# Designing a minibinder against an ABM domain protein

The site on this ABM domain-containing protein from Pseudomonadota posed a mixed chemical problem. Leucines, a valine and loop prolines lay among acidic and other polar groups, so a binder had to cover nonpolar surface while accommodating neighbours that favour water.

Target sequence: MYVVTVEFVIKPSHLVAFLDAILENAESSLKEEPDCVHFDVCQSHEQPTHFFLYELYNSEMAFQEHLESKHYLEFIQTVGDWVESKEVKVWQRC

Starting minibinder, 63 residues: QNYRIIEAEFEWEGRPATIPYRLFRDGSAAPASERVERLLENSSERFRDLAEGGLRRRLRELQ

Co-folded model of the target and the binder:
């Protein structure tokens, strides 16, 4: 199973707007992508501007399809100016 | 129920931060949504205290 982790640092002036957008993106991913198996959105307790995503896909191709989806592209366009940093890592689930 | 949206403004790590609240006609306020309520509940005491301070300042300004 293909694992993706994402860390976002978000401008404090747009925390709630970002939270709304990322939760909508997570919901759409789970509803509209058969090969998106899991999508957790976590926010740091000590640093509310910091988010951690844990995503599971059936394959690398499934993740590529996610990156091409309408809901993902709309999400990126919406939040782009609010993101201070983004780090994406890929893993193999054992 | 009649309300308007107001922004609690404060500083977080040297940067401007905003949290939206509903202001009701009786002068009471509540987080703008269940999602905002959960964000505040799940944040640190320091973040909540700063947001509450921002709300109190905004309420004083609107008197």

All structures and outcomes here are model predictions, untested by experiment. Each trial altered the working design, meaning the best so far, and replacements were kept only where stated. Residues belong to the binder unless labelled as the target's.

## Trial 1: R15D

The predicted effect of R15D was a large drop in target engagement from the starting design. On the second strand, R15 had rested against target P12 and formed a salt bridge with target E84. The variant could not be placed reliably, plausibly because aspartate turned that attraction into repulsion.

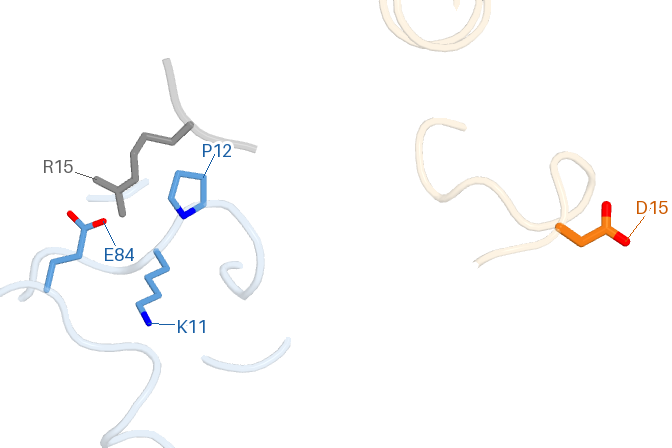
R15D overlaid on the earlier pose, with the old side chain gray, the new one orange and target K11, P12 and E84 blue. Dashes in these pictures mark polar contacts in a single prediction; only those that persist from model to model count as bonds in the text.

## Trial 2: R15Q and T18Q

Carrying R15Q and T18Q, the binder was predicted to interact more strongly than the starting design, and both were kept. Q15 stayed against target P12 and exchanged the salt bridge to target E84 for a hydrogen bond. Along the same strand, Q18 lay against target S13, whose backbone T18 had hydrogen-bonded. Packing of R35 against target D20 and L39 against target L19 was lost. These contacts did not readily explain the gain, and neither replacement could be credited alone.

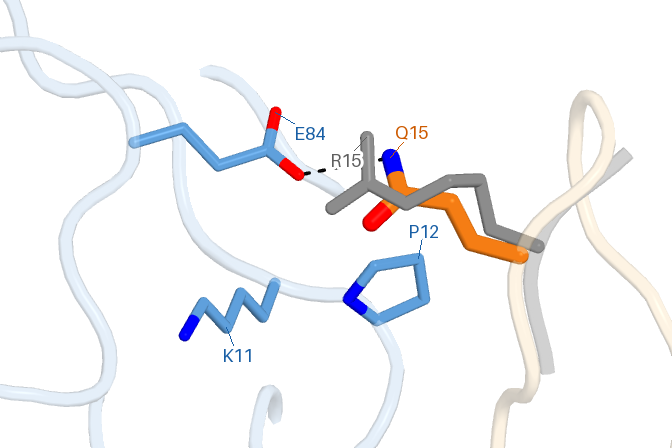
R15Q beside target K11, P12 and E84.

## Trial 3: S44P

Against the working design, S44P was computed to be better, and it was carried forward. This loop position gave up a backbone hydrogen bond to target H45, but its packing spread from target E46 to include H45 and P48. L39 regained target L19 and left target Q43. Proline lacks an amide hydrogen and restricts the backbone, so a snugger, stiffer loop may have outweighed the lost bond.

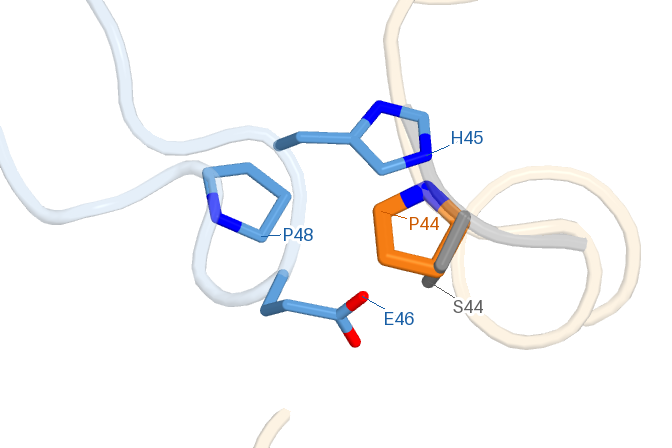
S44P beside target H45, E46 and P48.

## Trial 4: A17L and N42G

The affinity of the A17L and N42G variant was estimated to be far lower than the working design's. On the second strand, L17 reached target L15 as well as P12. In the first helix, G42 only grazed target H45, losing the backbone hydrogen bond made by N42. W12, Q18 and R35 lost packing against target P12, S13 and L19, respectively. Leucine's bulk, glycine's flexibility or both may have unsettled the fit.

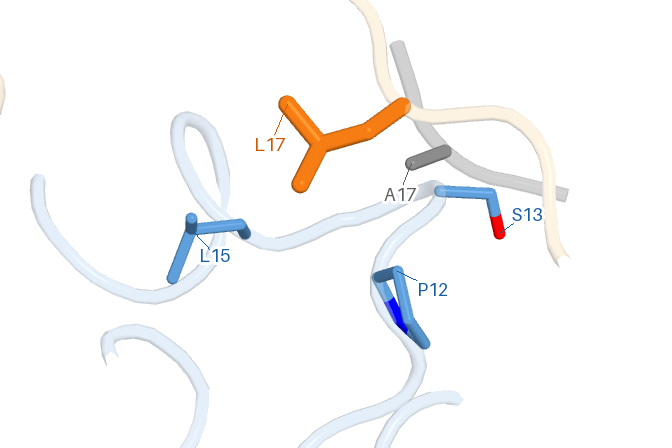
A17L beside target P12, S13 and L15.

## Trial 5: L39K

L39K was expected to make a far poorer binder than the working design. From the first helix, L39 had nestled against target L15 and L19; with lysine, no dependable arrangement emerged. Burying a charge against two leucines was probably too costly.

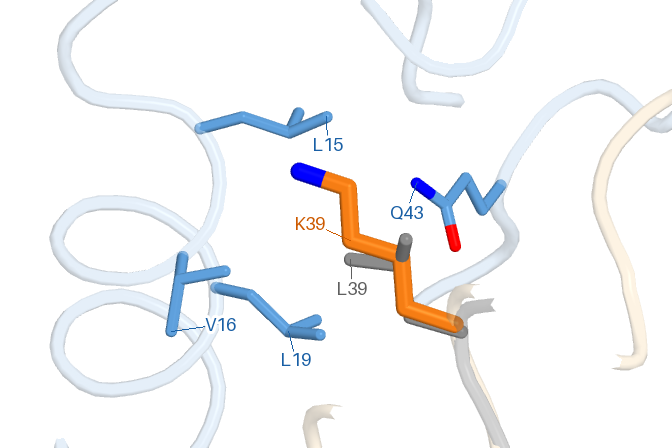
L39K overlaid on the earlier pose, near target L15, V16, L19 and Q43.

## Trial 6: D49E

D49E left predicted engagement comparable to the working design's. Neither acid at this second-helix position held a lasting contact with the target, so lengthening the side chain while keeping its charge presumably mattered little.

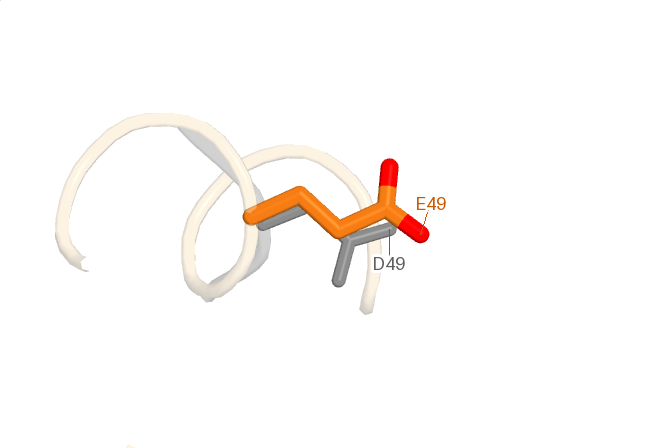
D49E, with no target residue close enough to draw.

## Trial 7: A17G and D49E

With A17G and D49E, the modelled interaction roughly matched that of the working design. A17 had sat against target P12, whereas glycine merely brushed target P12 and S13. E49 again had no stable partner, and L39 lost target L19. Alanine's methyl group appeared dispensable.

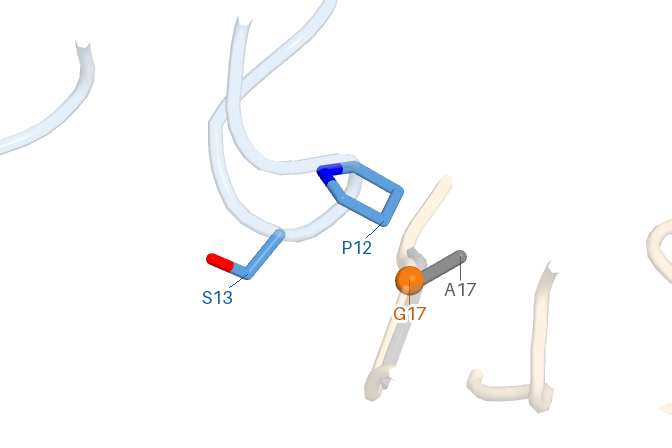
A17G beside target P12 and S13.

## Trial 8: Q15K

Set against the working design, Q15K was computed to be about equivalent. Lysine lay against target P12 and E84 and restored the salt bridge to the latter, while L39 traded target L19 for Q43. The ion pair apparently offered no advantage over glutamine's hydrogen bond, perhaps because charges pay more to shed water.

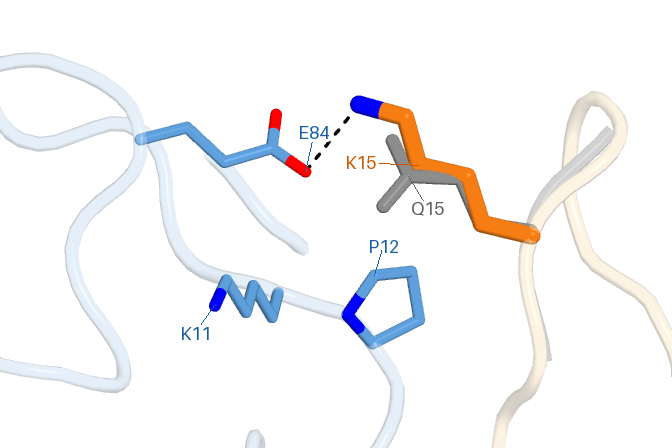
Q15K beside target K11, P12 and E84.

## Trial 9: Q18F and F47Y

Estimated affinity with Q18F and F47Y fell far below the working design's. In the second helix, F47 had fitted against target L15 and P48; tyrosine only skimmed target V16, and the binder shifted. F18 met target S13 and H14, with a backbone hydrogen bond to the former. E7, I19 and P20 gained target H14, V16 and A17, respectively, but W12 lost target P12 and P48, and E13 its bond to target Q47. Tyrosine's hydroxyl may have suited the nonpolar patch poorly, though F18 could also have driven the shift.

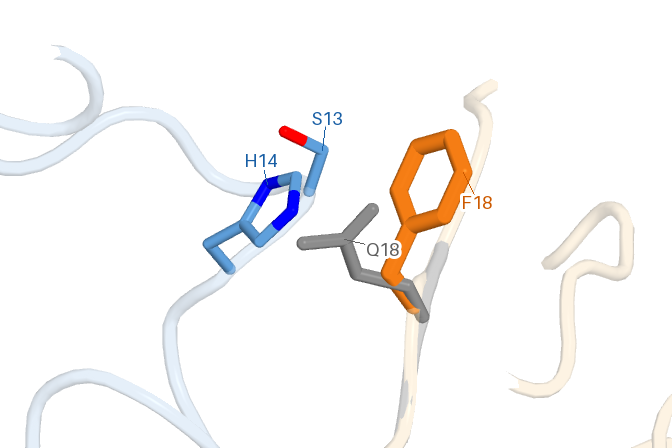
Q18F near target S13 and H14, with the old binder overlaid on the new pose.

## Trial 10: A17R and R35K

A17R with R35K gave what was predicted to be a far poorer binder, and no trustworthy placement was found. In the working design's first helix, R35 had lain along target L19 and L23 and formed a salt bridge with target D20. Lysine may have lacked the reach for both roles, or R17 may have crowded target P12.

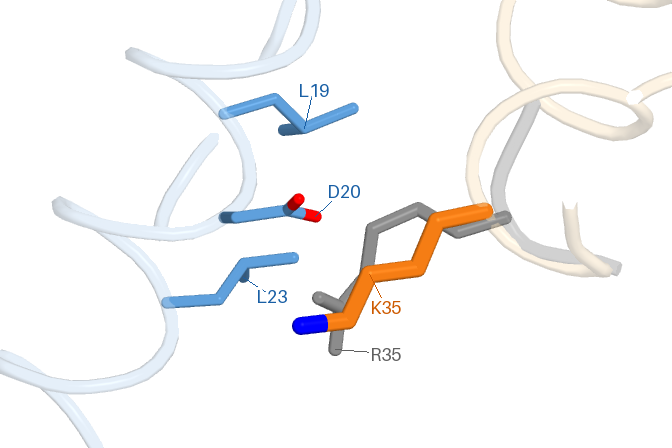
R35K overlaid on the earlier pose, near target L19, D20 and L23.

## Trial 11: Q15R and R35E

Q15R and R35E sharply reduced modelled engagement relative to the working design. R15 recovered its salt bridge to target E84, but E35 scarcely reached target L19, D20 and L23. Since position 15 had tolerated positive charge, the likelier cause was the acid facing target D20.

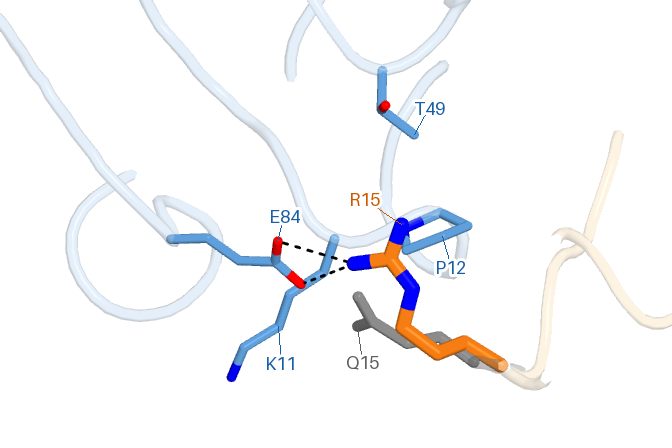
Q15R beside target K11, P12, T49 and E84.

## Trial 12: F47S

Carrying F47S, the binder was predicted to interact far more weakly than the working design. Serine kept no consistent target contact, and the binder sat differently. This single replacement suggested that the phenyl ring against target L15 and P48 anchored the complex, a role too large and nonpolar for serine.

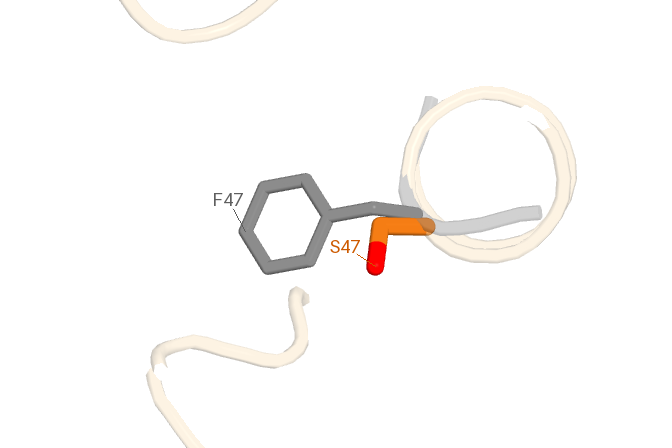
F47S, with the old binder overlaid on the new pose and no target residue close enough to draw.

## Trial 13: I19F and R35Q

Compared with the working design, I19F with R35Q was computed to be far worse, and its binding geometry was uncertain. On the second strand, I19 had only grazed target V16. Neutral glutamine could not reproduce R35's salt bridge to target D20, although the larger F19 might also have disturbed the fit.

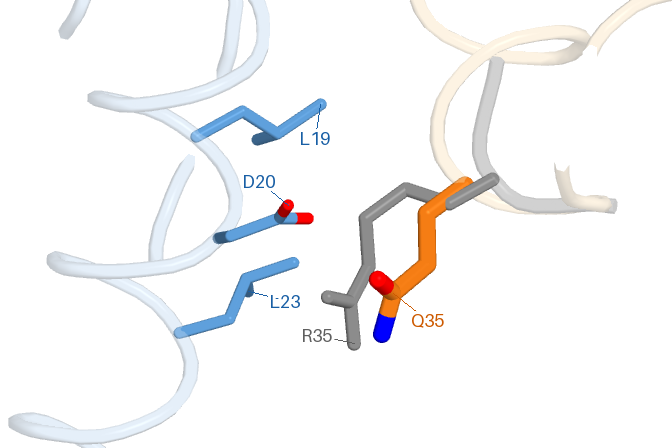
R35Q overlaid on the earlier pose, near target L19, D20 and L23.

## Trial 14: S43H

The S43H variant's estimated affinity was far lower than the working design's. This loop serine had made only glancing contact with target H45 and P48, yet histidine left no reliable binding mode. There may have been no room for a ring.

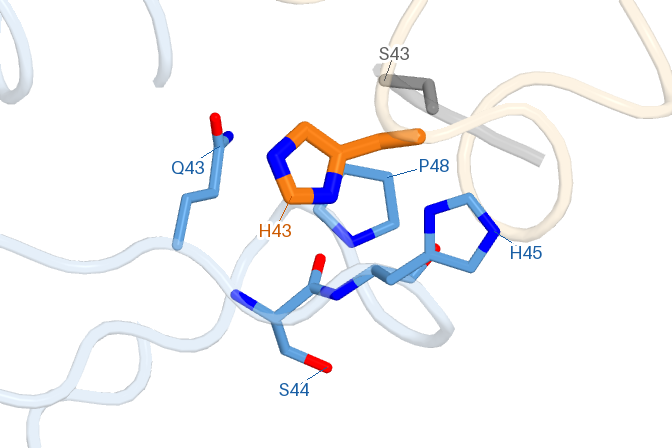
S43H overlaid on the earlier pose, near target Q43, S44, H45 and P48.

## Trial 15: E13Q and R25E

With the loop replacements E13Q and R25E, the binder was expected to be far poorer than the working design. Q13 preserved the hydrogen bond to target Q47, and position 25 had no persistent contact before or after. L39 lost target L19, but that had been tolerated earlier, so the contacts did not explain this result.

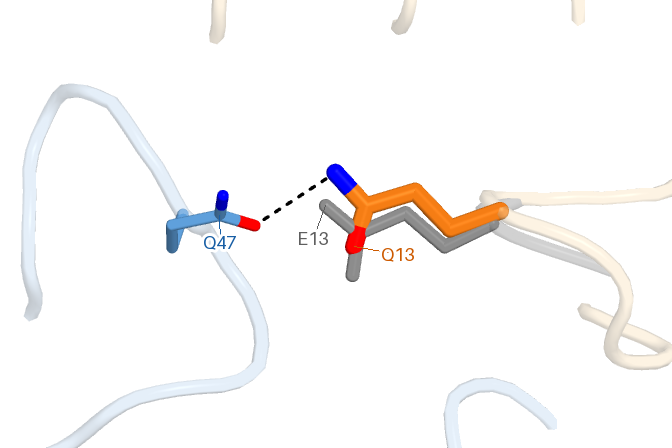
E13Q beside target Q47.

## Trial 16: L39Q and P44L

L39Q and P44L greatly lowered predicted engagement relative to the working design, and the variant could not be positioned with confidence. Glutamine would bring a polar amide to target L15 and L19, while leucine would remove proline's restraint beside target H45, E46 and P48. Either could have been responsible.

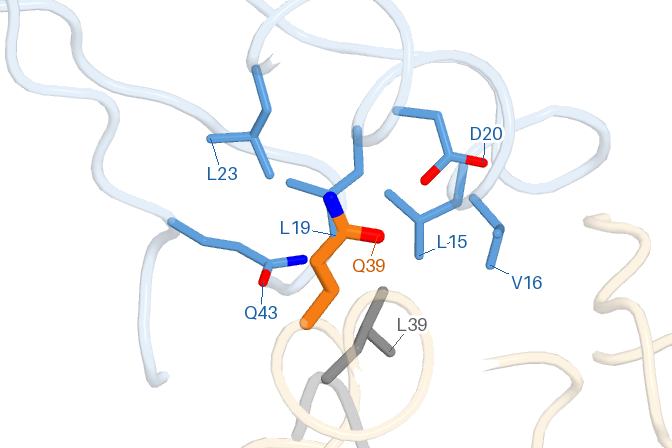
L39Q overlaid on the earlier pose, near target L15, V16, L19 and Q43.

## Trial 17: P20M and N42Y

With P20M and N42Y, the modelled interaction was far weaker than the working design's. On the second strand, M20 lost proline's contact with target V16. Y42 only brushed target H45, without the backbone hydrogen bond; P44 also lost target H45, and L39 lost target L19. The larger side chains may have loosened the fit, but their effects were not separated.

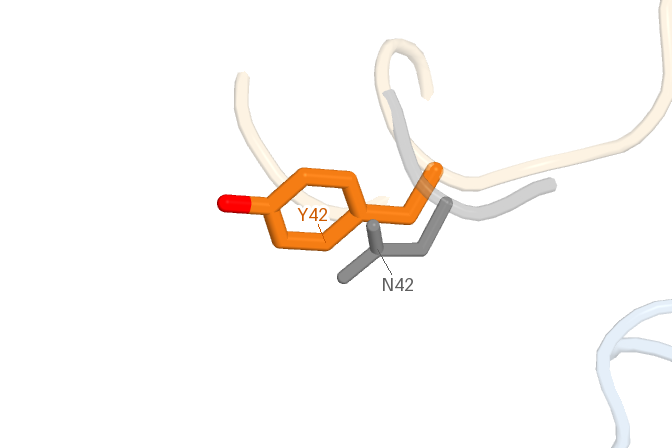
N42Y, with no target residue close enough to draw.

## What the target favoured

The best design came from trial 3 and carried R15Q, T18Q and S44P. It was predicted to bind far better than the start, with a confidently modelled interface.

Final sequence: QNYRIIEAEFEWEGQPAQIPYRLFRDGSAAPASERVERLLENSPERFRDLAEGGLRRRLRELQ

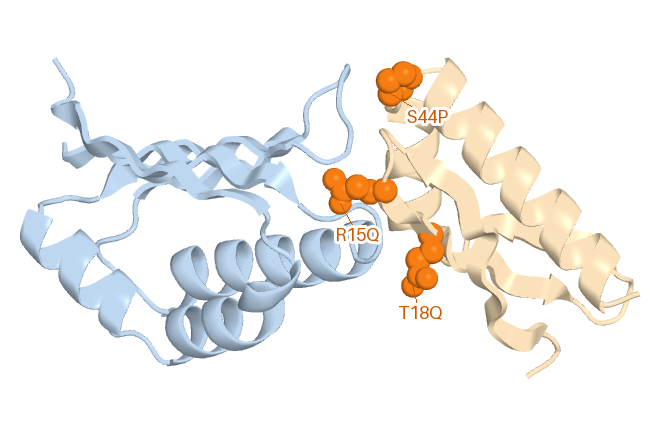
The final complex, with the target pale blue, the binder pale orange and the R15Q, T18Q and S44P side chains as orange spheres.

The predictions favoured a nonpolar centre: F47 against target L15 and P48, L39 against target L15 and L19, and proline at 44 against target H45, E46 and P48. W12 covered target P12 and P48, while P20 and V36 covered target V16, though none of these three was varied alone.

Around that centre, they favoured glutamine or lysine at 15 facing target E84, and accepted alanine or glycine at 17. Q18 by target S13, R35 spanning target L19, D20 and L23, and N42 by target H45 had support only from paired replacements. The clearest things the predictions warned against were an acid at 15, lysine's charge at 39, a small polar residue at 47 and histidine's bulk at 43.